User: The target is a Toprim domain-containing protein from Aneurinibacillus.

Target sequence: MGKVIIVEGKTDKKRLEKVIAEPVEIICTHGTLSTGKLEDIYHRTGDCDVYIFVDEDASGKKLRSQLKHEFPNAYHLYTRRSYTEIARTPYEYLMKILRDAHIEVNEAVIL

Starting nanobody: QVQLQESGGGLVQAGGSLRLSCAASGTILSDAIMGWYRQAPGKERELVASIFDDGATIYADSVKGRFTISRDNAKNTVYLQMNSLKPEDTAVYYCAVIVPNPERPGEYYTYWGQGTQVTVSS

Structure prediction before any mutation:
């Protein structure tokens, strides 16, 4: 059973790739979700556990609502409102979020 | 291949300062995570500080407020400014460079320096 994280953009993906320590596919939505994009994401997720991790700004909340409708069984990851964006979230806090969701993290960068 | 050379260690009195440097040679390492680790006799190696490609840092609790990690990407060099040194900071300090595998998320290549001795006398 694989894991997929859906994020907004390449900067978010890059930050998560620095700290994740297991095979995870990270899919960028790159803005507004079209029917074609949703179908592509759906086929790429297959039987994987799906995690939705988007920014806590207006565009991110809208995207999360769309993804929640399309992936009703997805897990939802949130950064703190004070950070707002994944890009501004401290790596220590990103690792906490991932660890709490049972996603393995690269302990070498904190141990 | 990445090769690492530490410098700047030595003997210093408690309360003093040292600045460690680690020059990396080889492939351009702009995406790498760089860090300093230390190992005292009879203890396991522990993280002192790490710095990410975007400048974000992580520090061990024991050194917060006293040590500062920085990097110069143009020189492929990472630094550790150590202030207010204590005898318990005595250890061999190792530079490390951690390179994420872009083709296999979750996999990393870690390169270690040979270490530099820091001795803090009371």
């Amino acid at each position: 059973m694989g894991k997929v994280i859906i994020v907004e953009g390449k900067t978010d993906k890059k930050r998560l790739e620095k700290v994740i320590a297991e095979p995870v596919e990270i899919i960028c939505t790159h803005g507004t979700l079209s029917t074609g994009k949703l179908e592509d994401i759906y086929h790429r997720t297959g039987d994987c556990d799906v995690y939705i991790f988007v920014d806590e700004d207006a565009s991110g909340k809208k995207l999360r609502s769309q993804l929640k409708h399309e992936f009703p069984n997805a897990y939802h990851l949130y950064t703190r409102r004070s950070y707002t964006e994944i890009a501004r979230t401290p790596y220590e806090y990103l690792m906490k979020i991932l660890r709490d969701a049972h996603i393995e993290v690269n302990e070498a960068v904190i141990l | 291949q990445v090769q690492l050379q530490e410098s700047g260690g030595g003997l210093v009195q408690a309360g003093g300062s040292l600045r460690l440097s680690c020059a990396a040679s080889g492939t351009i390492l702009s995406d790498a995570i760089m860090g300093w680790y230390r190992q005292a006799p009879g203890k396991e190696r522990e993280l002192v500080a790490s710095i990410f490609d975007d400048g974000a840092t992580i520090y061990a609790d024991s050194v917060k407020g006293r040590f500062t990690i920085s990097r110069d990407n143009a020189k492929n060099t990472v630094y550790l400014q150590m202030n207010s040194l204590k005898p318990e900071d005595t250890a061999v300090y190792y530079c490390a460079v951690i390179v994420p595998n872009p083709e296999r998320p979750g996999e990393y290549y870690t390169y270690w320096g040979q270490g530099t001795q820091v001795t803090v006398s009371s």

Reply: All structures and binding outcomes here are computational estimates, and none has been measured.

User: The first mutant is D31->F/D53->A. Binder D31 in CDR1 and D53 in CDR2 both form salt bridges with target K14. D53 also pairs with target K18, to which D31 makes a backbone hydrogen bond. What happens?

Reply: Predicted affinity falls sharply, and no reliable binding position emerges. Removing two acids beside the target's lysines probably costs charge pairing, though the mutations' effects cannot be separated. The starting design remains the running best.

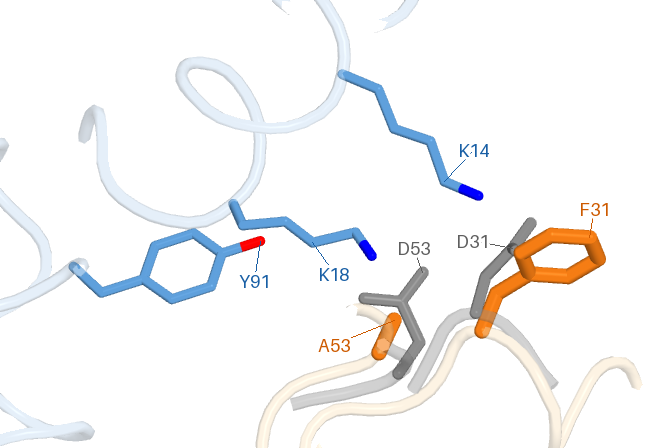
D31->F/D53->A overlaid near target K14, K18 and Y91, with old side chains gray, new ones orange and target residues blue. These views use one predicted model apiece and draw its polar contacts as dashes; the text goes by what most predictions agree on, which may be fewer bonds.

User: What about A56->G/Y59->W in CDR2? A56 rests against target Y91, while Y59 has no consistent contact.

Reply: This mutant is predicted to bind better and becomes the running best. G56 only grazes target Y91, as W59 does target E92. Binder D54 and I58 now lie against Y91, with D54 also hydrogen bonding to it, while some backbone hydrogen bonds elsewhere disappear. Losing the methyl group may let CDR2 settle around the ring, but either mutation could be responsible.

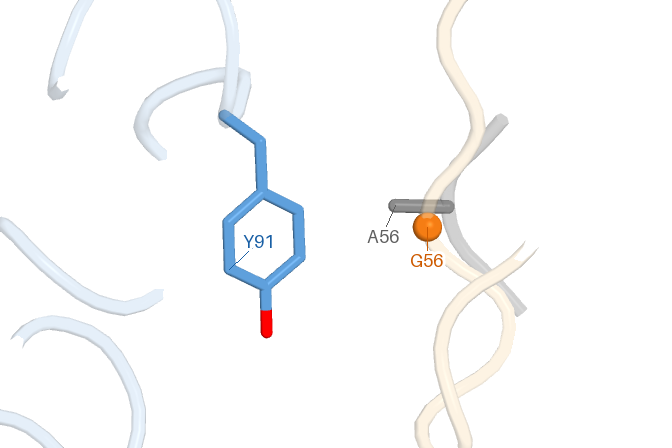
A56->G beside target Y91.

User: Building on that, G56->N/Y108->F? G56 skims target Y91. Y108 in CDR3 hydrogen bonds to the backbone of target E17, K18 and I20, and touches I20, A21 and N106.

Reply: The predicted effect is strongly negative. The binder docks differently, with N56 against target K96 and F108 against target R88 and P90. Crowding at position 56 or the missing hydroxyl could be responsible; this pair alone cannot say which.

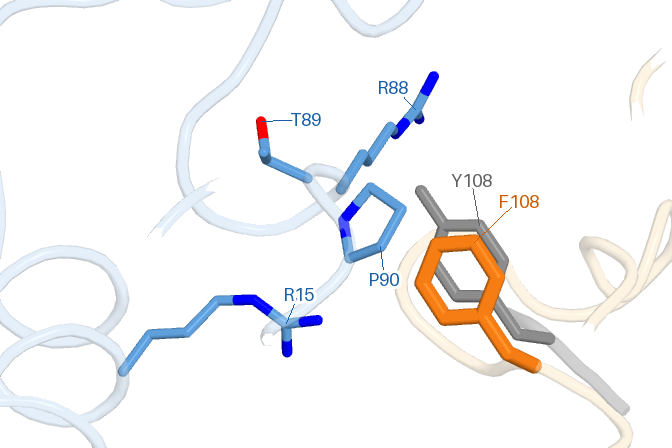
Y108->F overlaid near target R15, R88, T89 and P90.

User: G106 in CDR3 lightly brushes target I20, A21 and E22. How does G106->D fare?

Reply: It is far less likely to bind, by the model. The binder takes another orientation, where D106 makes a backbone hydrogen bond with target R15. An acid near target E22 may be repelled, and the loop may need glycine's flexibility.

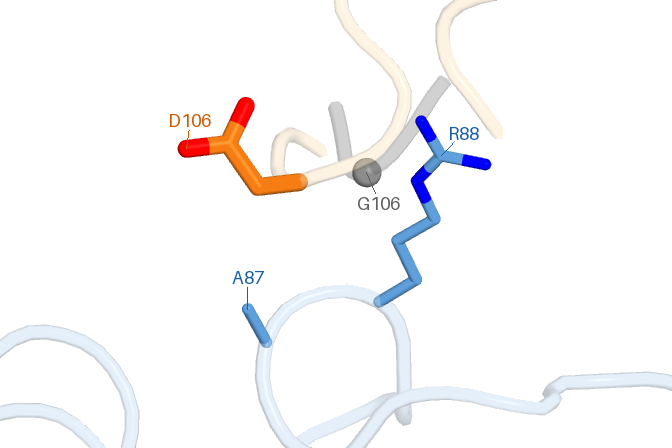
G106->D overlaid near target A87 and R88.

User: And D54->E? This CDR2 aspartate forms a salt bridge with target R15, and both touches and hydrogen bonds to target Y91.

Reply: The mutation is expected to hurt badly, and the model cannot place the binder with confidence. Glutamate keeps the charge but adds a carbon, suggesting that reaching both partners depends on aspartate's length.

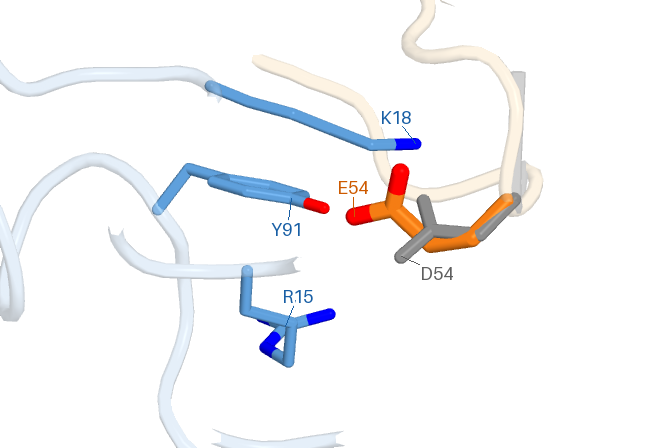
D54->E overlaid near target R15, K18 and Y91.

User: Y108->D replaces the binder ring lying against target I20, A21 and N106. What is the result?

Reply: There is a large fall in predicted affinity. The binder sits differently, with D108 just reaching target P90. A short, charged side chain probably cannot cover the surface that the ring does.

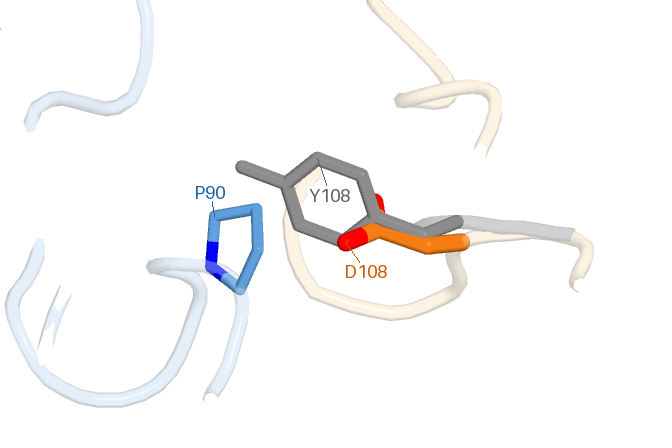
Y108->D overlaid near target P90.

User: Next is F52->W/D53->W in CDR2. F52 nestles among target K18, V19, Y91 and V109, and D53 pairs with K18.

Reply: The mutant is predicted to bind much worse, with no dependable docking. Two bulky indoles may overcrowd the site, and a salt bridge is removed too, so neither mutation can be singled out.

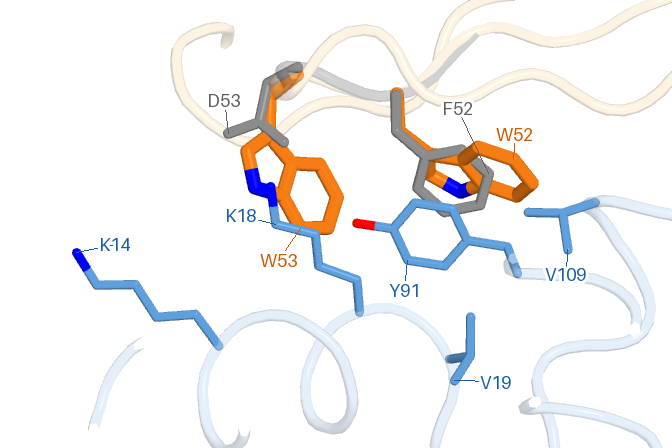
F52->W/D53->W overlaid near target K14, K18, V19, Y91 and V109.

User: What does D53->F do alone, at the binder's salt bridge to target K18?

Reply: Predicted affinity falls steeply. F53 ends up against target R80 and Y83 in a different arrangement. This suggests that the acid helps hold CDR2 beside the lysine in a way a ring cannot.

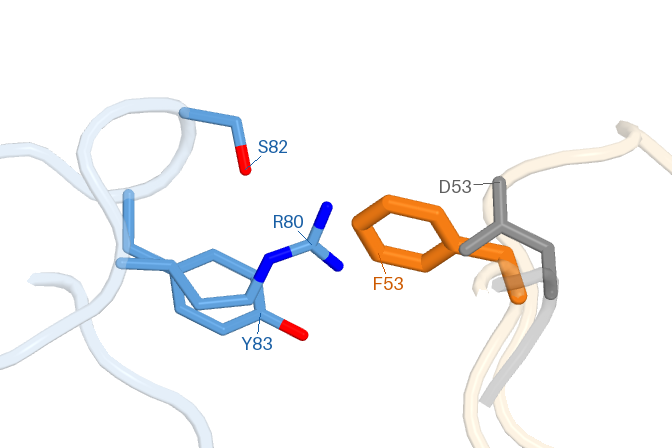
D53->F overlaid near target R80, S82 and Y83.

User: Consider F52->G/Y108->F. Binder F52 contacts target K18, V19, Y91 and V109, while Y108 bonds to the target backbone around K18.

Reply: By the model, binding is much less likely, and the complex has no clear geometry. Glycine plausibly leaves a hydrophobic gap where F52 sits, although this mutant does not isolate that loss.

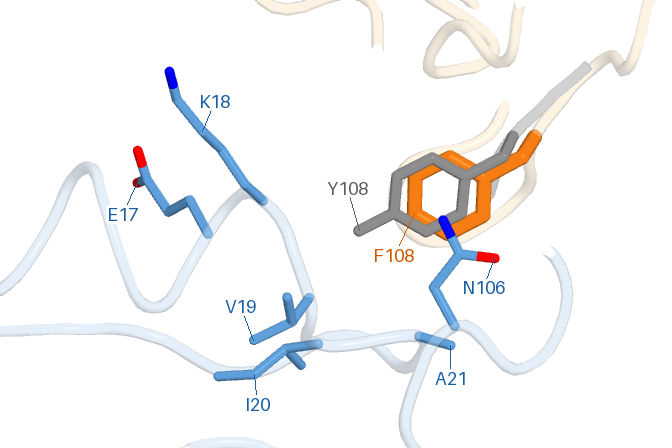
Y108->F overlaid near target E17 through A21 and N106.

User: How about G106->L, where the binder's glycine skirts target I20, A21 and E22?

Reply: Its predicted effect is very negative. The binder shifts and L106 meets target R88, while binder I58, I98 and Y108 lose their packing with target I110, V109 and I20, respectively. Since leucine is uncharged, bulk or reduced loop flexibility may be the problem it shares with aspartate.

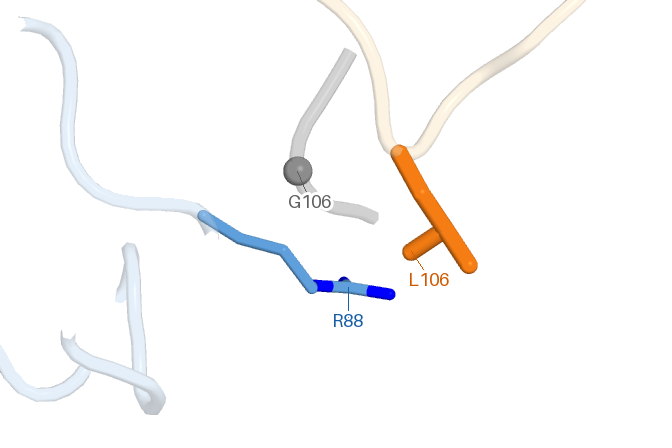
G106->L overlaid near target R88.

User: D54->G changes the binder residue linking target R15 and Y91. How does it do?

Reply: It is predicted to bind far worse, and no convincing placement appears. Glycine has no side chain for either partner. Together with the glutamate result, this suggests that both the carboxylate and its reach matter.

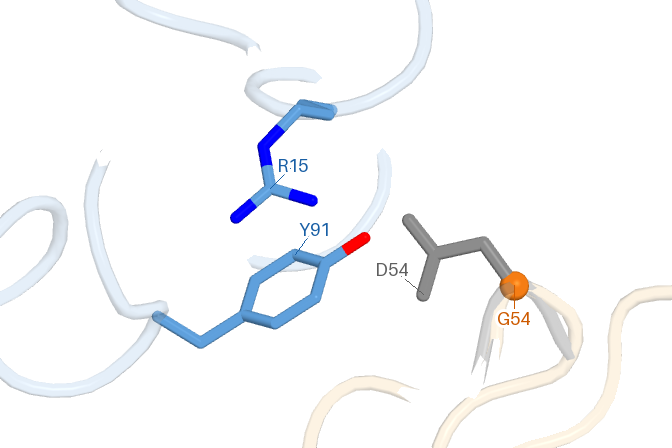
D54->G overlaid near target R15 and Y91.

User: What of F52->E/I98->H? F52 lies among target K18, V19, Y91 and V109, and I98 in CDR3 touches target A108 and V109.

Reply: The pair is expected to hurt greatly, leaving the binder's position uncertain. Both mutations put polar groups against a largely nonpolar patch, where shedding water is probably costly. Their separate contributions are unknown.

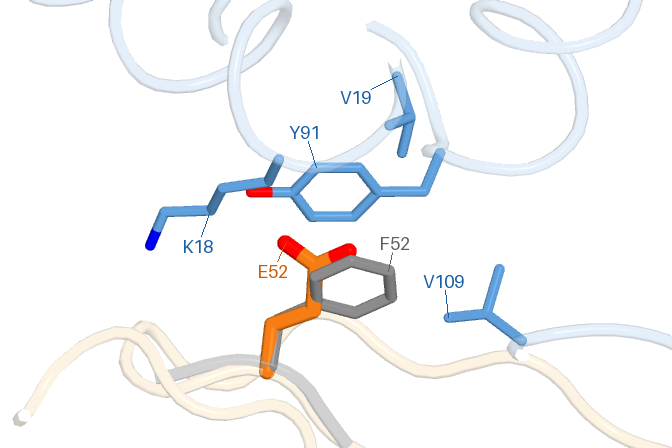
F52->E overlaid near target K18, V19, Y91 and V109.

User: S50 in CDR2 hydrogen bonds to the backbone of target V109. What follows from S50->V?

Reply: Predicted affinity rises, and S50->V joins A56->G/Y59->W in the running best. Valine presses against V109, while binder I33 and F52 lose contact with it. Framework Y37 gains a hydrogen bond to the V109 backbone and a contact with target L111. A small nonpolar side chain seems to suit this hydrophobic stretch, with Y37 perhaps replacing the serine's bond.

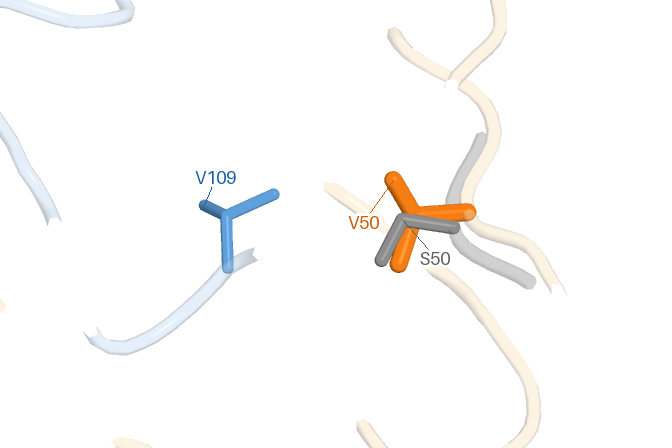
S50->V beside target V109.

User: On that background, D54->S/Y108->N? D54 engages target R15 and Y91. Y108 bonds to the target backbone and touches target A21 and N106.

Reply: The model makes this mutant far less likely to bind. In an altered orientation, S54 has no lasting contact and N108 meets target P90. Giving up both a salt bridge and an aromatic surface probably removes too much support.

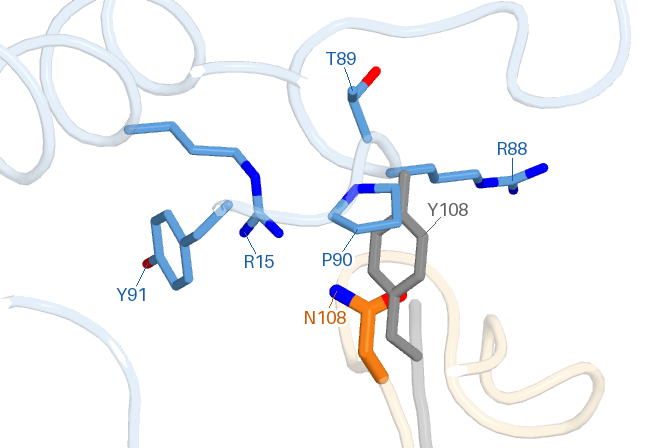
Y108->N overlaid near target R15 and R88 through Y91.

User: And G106->N, at the binder's light contact with target I20, A21 and E22?

Reply: It is predicted to bind worse, so glycine stays. The new asparagine lies against target A21, E22 and P23, and contacts form elsewhere with target A108 and L111, but binder Y108 loses its bond to target E17. The added contacts do not explain the decline; as with aspartate and leucine, a side chain here may strain the loop.

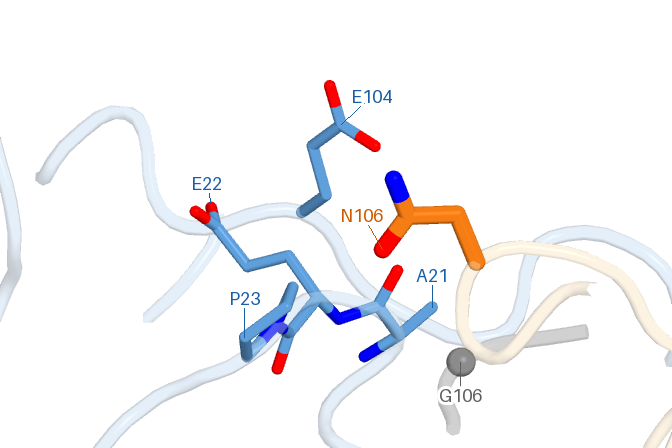
G106->N overlaid near target A21, E22, P23 and E104.

User: What about Y108->F alone? The binder's tyrosine bonds to the backbone of target E17, K18 and I20, and rests on A21 and N106.

Reply: The predicted effect is positive, making this the running best. F108 gives up those hydrogen bonds and sits against target K18, A21 and N106. The ring appears to be what matters, and the hydroxyl's bonds may not repay the cost of burying it. This also points toward G56->N and F52->G as the trouble in the earlier pairs, though those mutants lack V50.

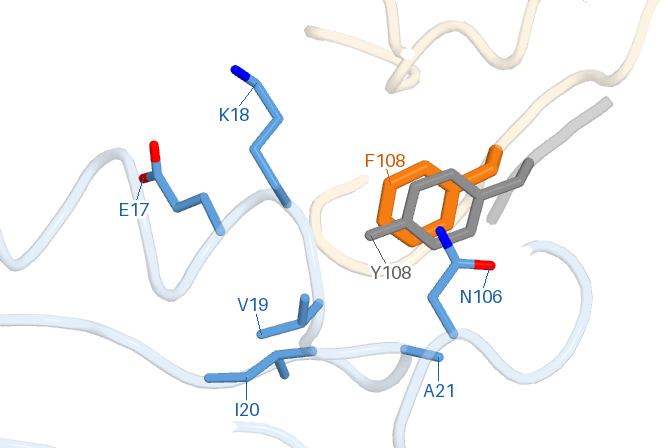
Y108->F beside target E17 through A21 and N106.

User: I58 in CDR2 contacts target Y91, E92 and I110. How does I58->F compare?

Reply: Predicted affinity falls, so isoleucine stays. F58 keeps target E92 and I110 but trades Y91 for L111. The framework contacts rearrange, and binder V50 loses target V109. The larger ring may disturb the fit of its neighbours.

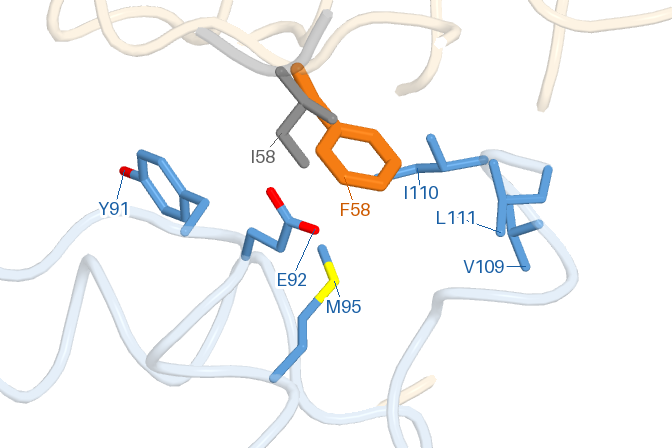
I58->F beside target Y91, E92, M95 and V109 through L111.

User: Which design is best overall, and what does this target want from a binder?

Reply: The best carries S50->V/A56->G/Y59->W/Y108->F. It is predicted to bind far better than the start, with a confidently modelled interface.

Final sequence: QVQLQESGGGLVQAGGSLRLSCAASGTILSDAIMGWYRQAPGKERELVAVIFDDGGTIWADSVKGRFTISRDNAKNTVYLQMNSLKPEDTAVYYCAVIVPNPERPGEFYTYWGQGTQVTVSS

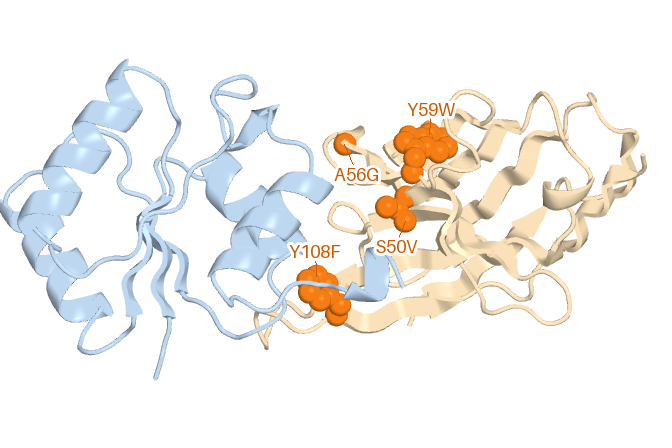
The final complex, with the target pale blue, the binder pale orange and side chains that differ from the start as orange spheres.

The predictions favor acids facing the target's basic helix: binder D53 for target K18, and specifically aspartate at 54 for target R15 and Y91. Binder D31 and P100 add contacts with K18.

Beside these, they favor closely fitted nonpolar side chains. Binder F52 covers target K18, V19 and Y91, V50 and I98 meet target V109, and I58 spans target Y91, E92 and I110. Framework Y37 and L47 hold the target's last few residues. Binder position 108 does best with phenylalanine, against target K18, A21 and N106. Glycine is preferred at binder 106, while G56 and W59 are supported only as a pair.

The predictions argue against removing the CDR2 acids, lengthening D54, enlarging I58, adding a side chain at 106 or losing the ring at 108. Replacing F52 also looks unfavorable, although that evidence comes only from double mutants.